The target is a PaaI family thioesterase from Lactobacillaceae.

Target sequence: MDLIKYLGIETIELTAQKVRLRLAVTPQVSQPAGLVHGGINCVLAETAASLGASYQLDKNQQAVGSQINTSHLCAVRQGWLWVQATPVRQGRRQEVWIARTYQKSPAETTSLSTVTLSIINST

Starting binder, a nanobody numbered sequentially along its chain: QVQLQESGGGLVQPGGSLRLSCAASGSSISDSIVGWYRQAPGKQREPVAISQVGGNPNYAEPVKGRFTISRDNAQNKVYLQMNSLKPEDTAVYYCWLIGTSYYFKSWGQGTQVTVSS

Predicted structure:
């Protein structure tokens, strides 16, 4: 079972310029004090950016995450946790995406990430 | 390598129905996100439908209530049932998949759907 399936991450929107995912907050994503573990924000951001970067690549190319920087801004306890990712730069060998997690709207950001992906040939 | 082959397109009158099929080889669709997009001449590709691994499918607003995405994991096929077709649905339809382990997307040749009287 892969991590995306294990966490129940759903793909809601997928284009080359915008990706939206969500997951339901359950105990398996929570830290001991009952809040969503901060690492879940990183998983959502990495996944959204990777899907977006992969969407327009040729079938012999792959996008592989090389760096993520995440600021955890607000605690999340229950409900749904969303991520929206949009590209900052889509170069030949490298893409950079910004990802925001949220519960109500992207403007009410619960975490902010930059995700760098390397574009490689998969042969 | 993953390969996709779309079929089932054709000419149909407004109000008619078509069922598109996508045969996948080289990877199992049971653990993949699969979907359809369409592209009309001179326009950008437009998302149509997404089928998750578990969970509810997602549809673009212009097709909600008229189109249904489904899959047959045993036959490794993805379907798009298109009902109440309109001239603006005229396009080449492409299926795609992203394996969760690889974050990649594969392209078939597409199948032409033409809706006109």
């Amino acid at each position: 079972m892969d991590l995306i399936k294990y966490l129940g991450i759903e793909t809601i929107e997928l284009t080359a310029q915008k990706v939206r995912l969500r997951l339901a907050v359950t105990p398996q994503v929570s830290q001991p004090a009952g809040l969503v573990h901060g690492g879940i924000n990183c998983v959502l951001a990495e996944t959204a950016a990777s899907l977006g970067a992969s969407y327009q690549l040729d079938k012999n190319q792959q996008a592989v995450g090389s760096q993520i920087n995440t600021s955890h801004l607000c605690a999340v306890r229950q409900g749904w946790l969303w991520v929206q990712a949009t590209p900052v730069r889509q170069g030949r060998r490298q893409e950079v995406w910004i990802a925001r997690t949220y519960q109500k709207s992207p403007a009410e950001t619960t975490s902010l990430s930059t995700v760098t992906l390397s574009i490689i040939n998969s042969t | 390598q993953v390969q996709l082959q779309e079929s089932g397109g054709g000419l149909v009158q407004p109000g008619g129905s078509l069922r598109l099929s996508c045969a996948a080889s080289g990877s199992s669709i049971s653990d993949s996100i699969v979907g359809w997009y369409r592209q009309a001449p001179g326009k950008q590709r437009e998302p149509v439908a997404i089928s998750q691994v578990g969970g509810n499918p997602n549809y673009a607003e212009p097709v909600k209530g008229r189109f249904t995405i489904s899959r047959d994991n045993a036959q490794n096929k993805v379907y798009l049932q298109m009902n109440s077709l309109k001239p603006e649905d005229t396009a080449v339809y492409y299926c795609w998949l992203i394996g969760t382990s690889y974050y990649f997307k594969s392209w078939g040749q597409g199948t032409q759907v033409t809706v006109s009287s």

All structures and outcomes here are computed predictions, and none has been measured.

Is I33F expected to improve the binder's affinity for the target?

Prediction: No, affinity is steady. In CDR1, I33 only grazes target T11, whereas the larger phenylalanine packs against target I4 and L51. Possibly offsetting this, binder D31 comes near the like-charged target D2, and binder W107 loses its hydrogen bond to the target L57 backbone. The starting design remains the baseline.

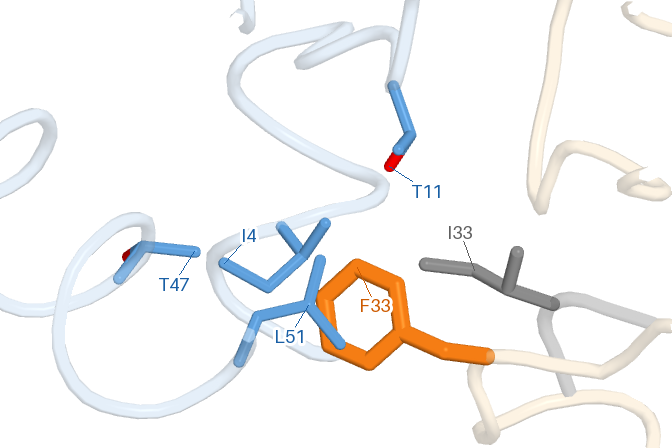
Close-up of I33F, with the old side chain gray, the new one orange, and target I4, T11, T47 and L51 blue. Throughout, dashed lines are the polar contacts of just the one model drawn; the text goes by what most predictions agree on, which may be fewer bonds.

Is the candidate with I50T and K105S expected to keep, gain or lose binding?

Prediction: Likely to lose binding. In the baseline, I50 in CDR2 brushes target T11, I12 and L14, and K105 in CDR3 rests against target Y55. The candidate has no reliable pose. Both mutations remove nonpolar surface, which may matter beside these residues, but their effects cannot be separated. Neither is kept.

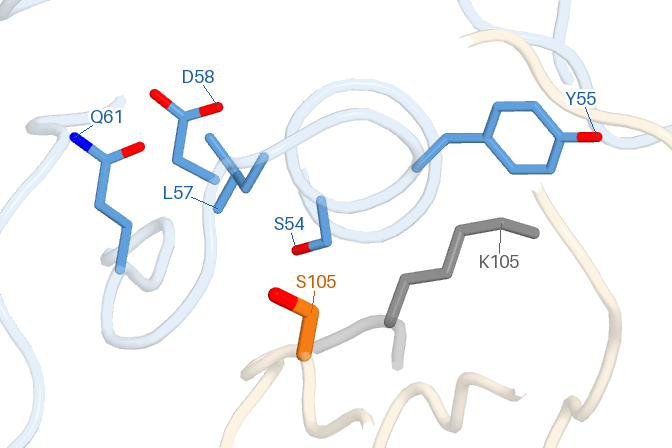
Close-up of K105S with target S54, Y55, L57, D58 and Q61.

Any binding benefit from I33A?

Prediction: None. It is a liability, and no dependable pose emerges. The light touch of I33 on target T11 hardly explains this. Since phenylalanine is tolerated and alanine is not, the position probably needs bulk, perhaps to support the neighboring binder loops. I33 stays.

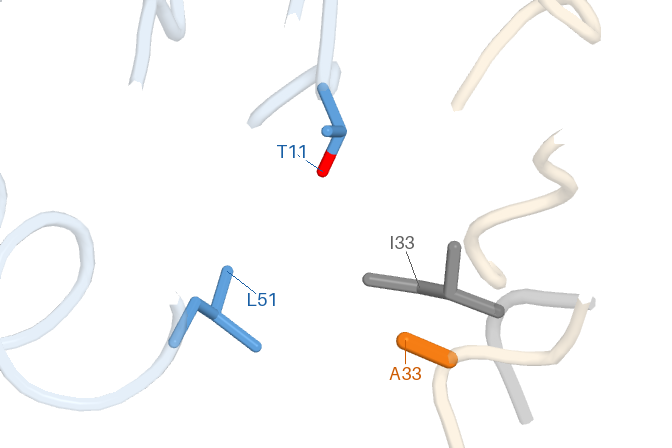
Close-up of I33A with target T11 and L51.

Do N58D, T100A and Y103V together help or harm binding?

Prediction: They harm it, leaving the pose uncertain. In the baseline, N58 in CDR2 lies against target I12. In CDR3, T100 skims target D2, while Y103 packs on helix residues S50 and L51 of the target and makes a backbone hydrogen bond to its S54. Valine may be too short to cover that helix, and aspartate adds charge beside a hydrophobic residue, but neither is tested alone. All three are dropped.

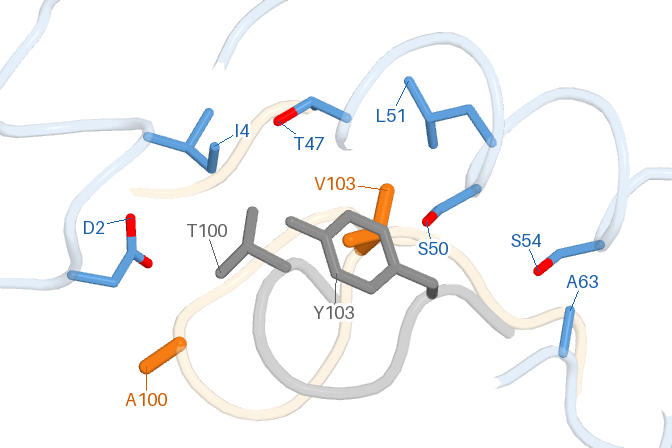
Close-up of Y103V and T100A with target D2, I4, T47, S50, L51, S54 and A63.

Is pairing I33A with K105E expected to improve affinity?

Prediction: No, affinity drops, and the binder cannot be placed with confidence. Glutamate reverses the charge of the lysine that leans on target Y55. However, I33A is already harmful alone, so this says little about K105E. The baseline stands.

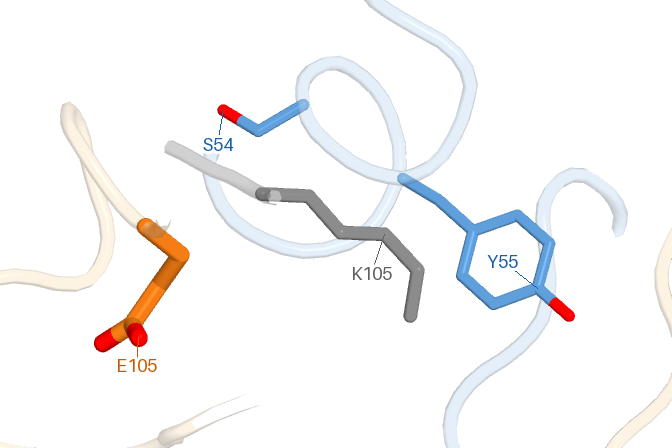
Close-up of K105E with target S54 and Y55.

Should a candidate with N58S, F104L and K105A keep, gain or lose binding?

Prediction: Likely to lose binding, with no trustworthy pose. The mutations shorten binder N58, which contacts target I12, and binder K105, which contacts target Y55. F104 in CDR3 has no consistent partner to lose. Reduced packing is a plausible cause, though no single mutation can be blamed, and none is kept.

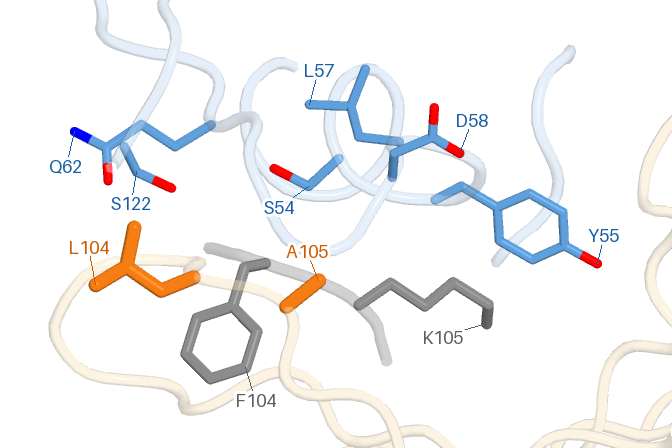
Close-up of K105A and F104L with target S54, Y55, L57, D58, Q62 and S122.

Any binding benefit from Q52L with T100V?

Prediction: Yes, a predicted benefit. In CDR2, Q52 packs on target E10 and hydrogen-bonds to the target T11 backbone; leucine instead lies along target strand residues T11, I12 and E13. V100, much like the threonine, only brushes target D2 and now I4.

The pose shifts. Binder I33 settles on target L14 and L51, and binder G55 forms a backbone-to-backbone hydrogen bond with target T11, while binder W96 leaves target L14 and binder W107 loses its bond to target L57. Better nonpolar coverage of the strand may explain the gain, although the mutations share the credit. Both enter the baseline.

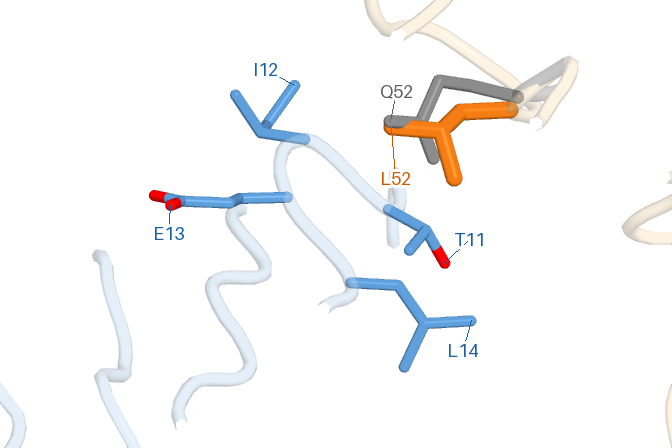
Close-up of Q52L with target T11, I12, E13 and L14, the old binder laid onto the new pose.

Do V53T and G54Y help or harm binding?

Prediction: Neither, really. In CDR2, tyrosine packs on target E10, which the glycine only skirts, while threonine gives up valine's faint contact with target T11. The backbone bond from binder G55 to target T11 also disappears, perhaps cancelling the added packing. The baseline is unchanged.

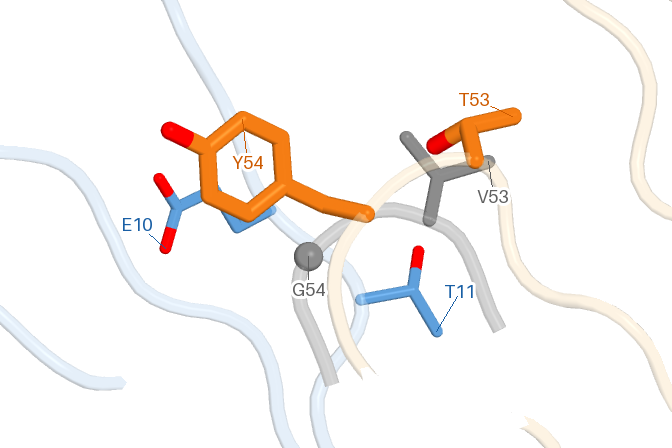
Close-up of G54Y and V53T with target E10 and T11.

Are I98G, Y103W and F104L together expected to improve affinity?

Prediction: No, affinity drops sharply, and no credible pose remains. In this baseline's CDR3, I98 packs against target L51 and Y55, Y103 shares a backbone hydrogen bond with target A63, and F104 rests on target Q62. Glycine removes a hydrophobic side chain and adds flexibility, making it a suspect, but the other mutations may contribute. All are discarded.

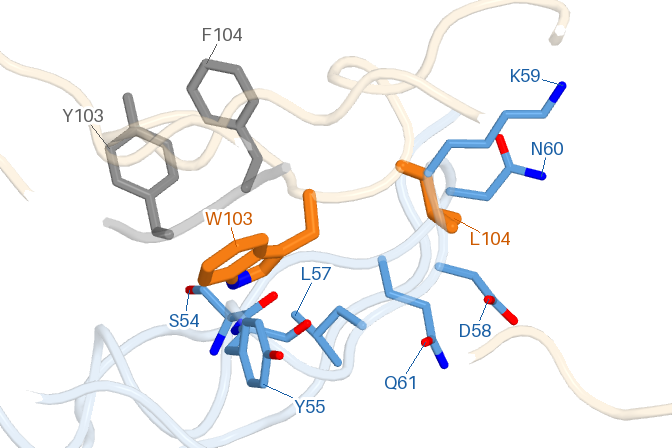
Close-up of Y103W and F104L with target S54, Y55, L57, D58, K59, N60 and Q61, the candidate laid onto the earlier design's pose.

Is the K105L candidate expected to keep, gain or lose binding?

Prediction: Likely to lose binding. Binder K105 both packs on target Y55 and hydrogen-bonds to its backbone. Leucine, whose side chain cannot donate a hydrogen bond, packs on target L57 instead. Binder Y103 and W107 gain packing, but binder G55 loses its bond to target T11. The lost polar contacts may outweigh the new packing here, and K105 stays.

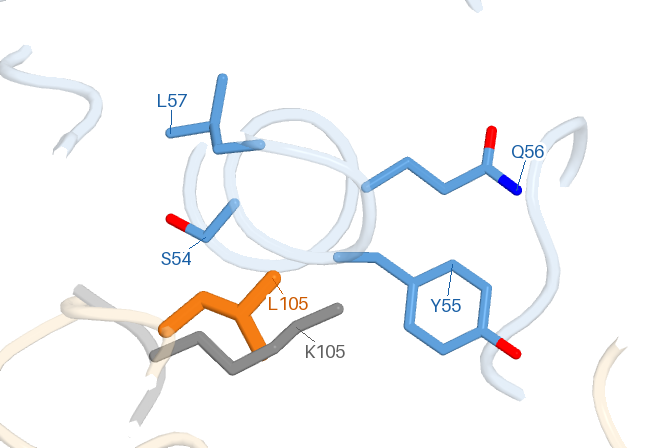
Close-up of K105L with target S54, Y55, Q56 and L57.

Any binding benefit from I98L?

Prediction: Yes, a predicted benefit. Leucine packs on the same target helix residues as isoleucine, L51 and Y55. The gains appear elsewhere: binder V100 reaches target L51, binder Y103 reaches target T47, and binder V53 makes a backbone hydrogen bond to target T11. Moving the side chain's branch one carbon outward may let CDR3 sit more snugly on the helix. I98L joins the baseline.

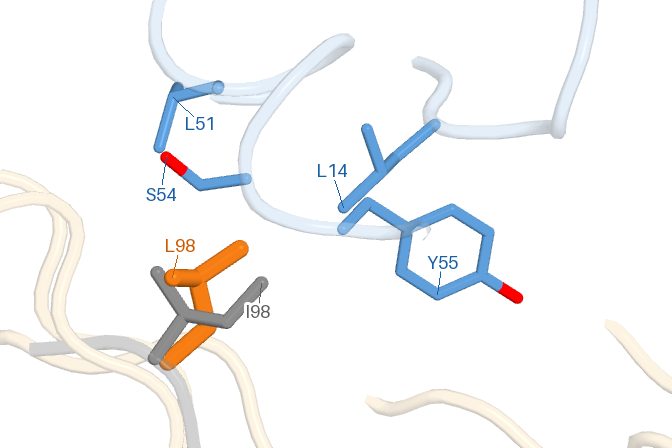
Close-up of I98L with target L14, L51, S54 and Y55.

With L98 in place, does K105L help or harm binding?

Prediction: It harms binding greatly. Lysine's packing and hydrogen bond at target Y55 give way to glancing contacts with target S54, Y55 and L57. Over in CDR2, binder V53 and G55 both lose backbone bonds to target T11, suggesting that the disturbance spreads across this interface. K105 is retained.

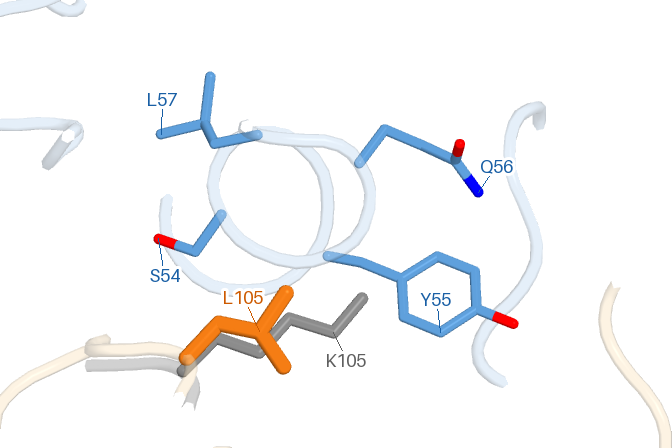
Close-up of K105L with target S54, Y55, Q56 and L57.

Is Y103R expected to improve affinity?

Prediction: No, affinity drops. Binder Y103 packs on target T47, S50 and L51, hydrogen-bonds to that T47 and makes a backbone bond to target S54. Arginine merely brushes target S54, Q62, A63 and V64. Binder V53 also loses its bonds to target T11, and binder I50 moves from target L14 to Y55. A flexible, charged chain seems a poor substitute for a phenol ring on this uncharged patch. Y103 stays.

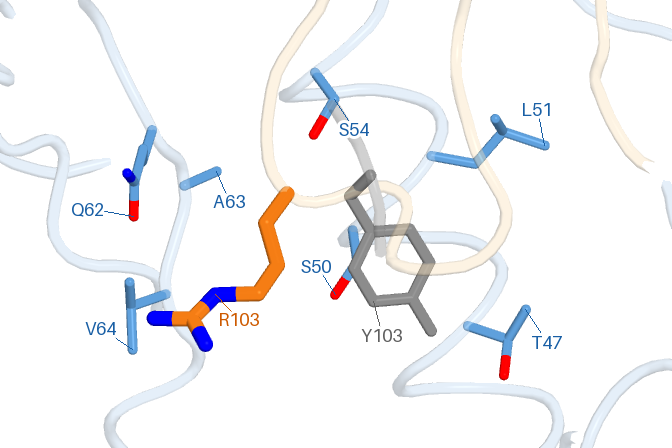
Close-up of Y103R with target T47, S50, L51, S54, Q62, A63 and V64.

Should a candidate with G54S, Y102T and F104R keep, gain or lose binding?

Prediction: Likely to gain binding. F104 only skims target K59 and Q62, whereas arginine packs on Q62 and hydrogen-bonds to it. In CDR3, T102 lightly touches the same glutamine, where Y102 has no regular contact. The new serine in CDR2, like the glycine, only grazes target E10 and T11.

The gain comes despite binder V53 and G55 losing their backbone bonds to target T11. Polar side chains may suit the surroundings of target Q62, but no mutation can claim the gain alone. All three enter the baseline.

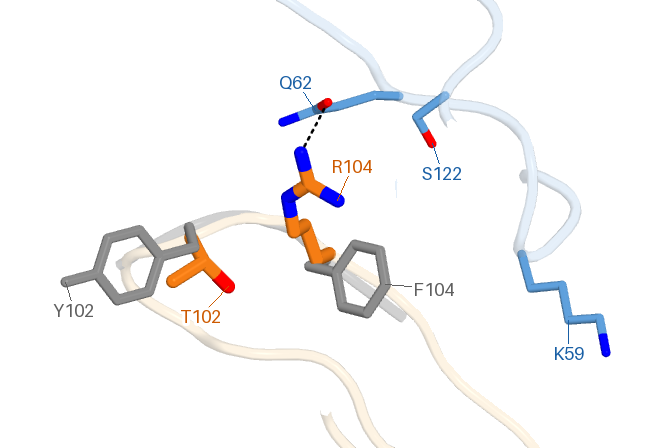
Close-up of F104R and Y102T with target K59, Q62 and S122.

Any binding benefit from V53T with N58S?

Prediction: No benefit, no harm. Neither CDR2 position holds a lasting contact in this baseline. T53 just reaches target T11, and S58 still has no partner. Added packing by binder L52 and S54 on target E13 and E10, respectively, makes little difference. Neither mutation is adopted.

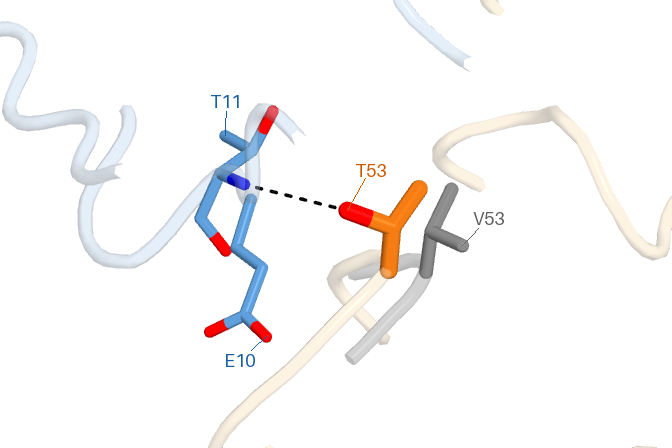
Close-up of V53T with target E10 and T11.

Does N56E help or harm binding?

Prediction: Neither, really. This CDR2 position makes no persistent target contact as asparagine or glutamate, so the added charge presumably faces solvent. Binder V100 picks up packing on target L51 without changing the outcome. N56 stays.

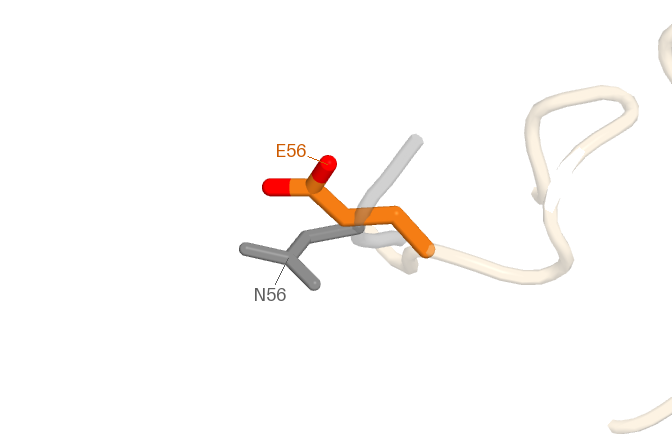
Close-up of N56E, with no target residue near enough to be drawn.

Are S30K and V53T together expected to improve affinity?

Prediction: No, affinity is steady. Position 30 in CDR1 has no stable contact before or after. Unlike valine, T53 hydrogen-bonds to the target T11 backbone, and binder S54 gains packing on target E10. Such a bond may do little more than replace one to water. The baseline holds.

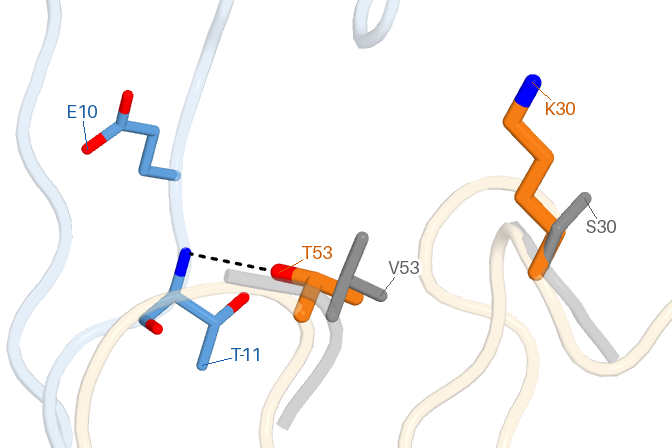
Close-up of V53T and S30K with target E10 and T11.

On the baseline containing S54, T102 and R104, is K105L expected to keep, gain or lose binding?

Prediction: Likely to keep it. Leucine again gives up lysine's hold on target Y55, only brushing target S54, Y55, L57 and K59, while binder I50 moves from target L14 to Y55. Both earlier losses with K105L also broke CDR2 backbone bonds to target T11. This baseline already lacks them, which may explain its tolerance. With nothing gained, K105 stays.

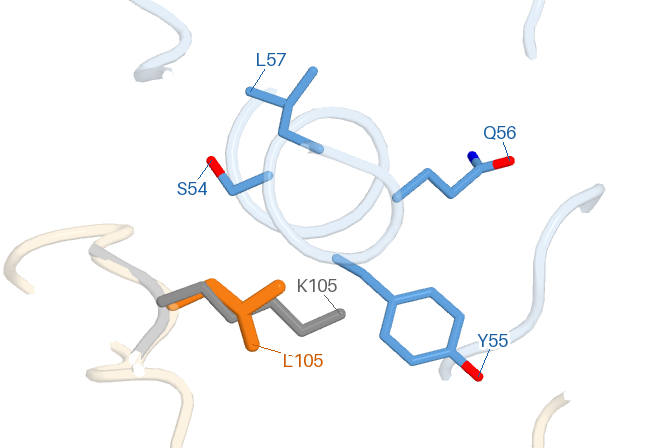
Close-up of K105L with target S54, Y55, Q56 and L57.

Any binding benefit from R104Q?

Prediction: No benefit, no harm. Arginine's packing and hydrogen bond at target Q62 dwindle to a light touch with glutamine. That contact and the positive charge therefore seem dispensable, which cautions against crediting them for the earlier gain. R104 is retained.

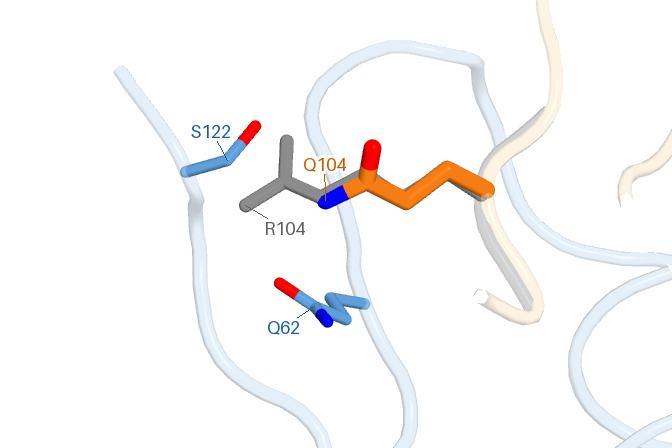
Close-up of R104Q with target Q62 and S122.

The best design carries Q52L, G54S, I98L, T100V, Y102T and F104R. It is predicted to bind far better than the starting design, with moderate confidence in its interface.

Final sequence: QVQLQESGGGLVQPGGSLRLSCAASGSSISDSIVGWYRQAPGKQREPVAISLVSGNPNYAEPVKGRFTISRDNAQNKVYLQMNSLKPEDTAVYYCWLLGVSTYRKSWGQGTQVTVSS

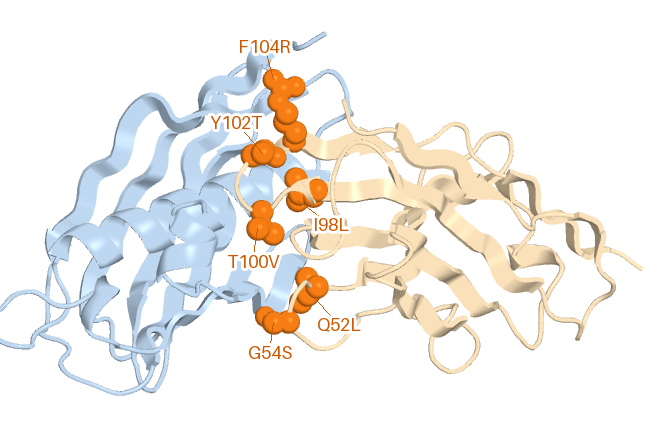
The whole final complex, with the target pale blue, the binder pale orange and the side chains that differ from the start as orange spheres.

The predictions favor a binder that covers the target's T47 to Y55 helix and its T11 to L14 strand with largely hydrophobic side chains. On the helix, they prefer leucine to isoleucine at binder position 98, against target L51, S54 and Y55, and tyrosine at 103, against target T47, S50 and L51. Binder W96, Y37 and K105 gather around target Y55, the last two bonding to its backbone. On the strand, binder I33, I50 and L52 provide the packing, with position 33 apparently needing bulk.

Polar contacts complete the modelled interface: binder D31 forms a salt bridge with target K5, binder S101 bonds to target D2, and binder R104 bonds to target Q62, though glutamine serves about as well at 104. The mutations tried at binder positions 30, 53 and 56 offer no predicted gain. The predictions argue against alanine at 33, arginine at 103 and combinations that strip the side chain from 98. They also favor keeping lysine at 105, where leucine ranges from neutral to very costly depending on the rest of the binder.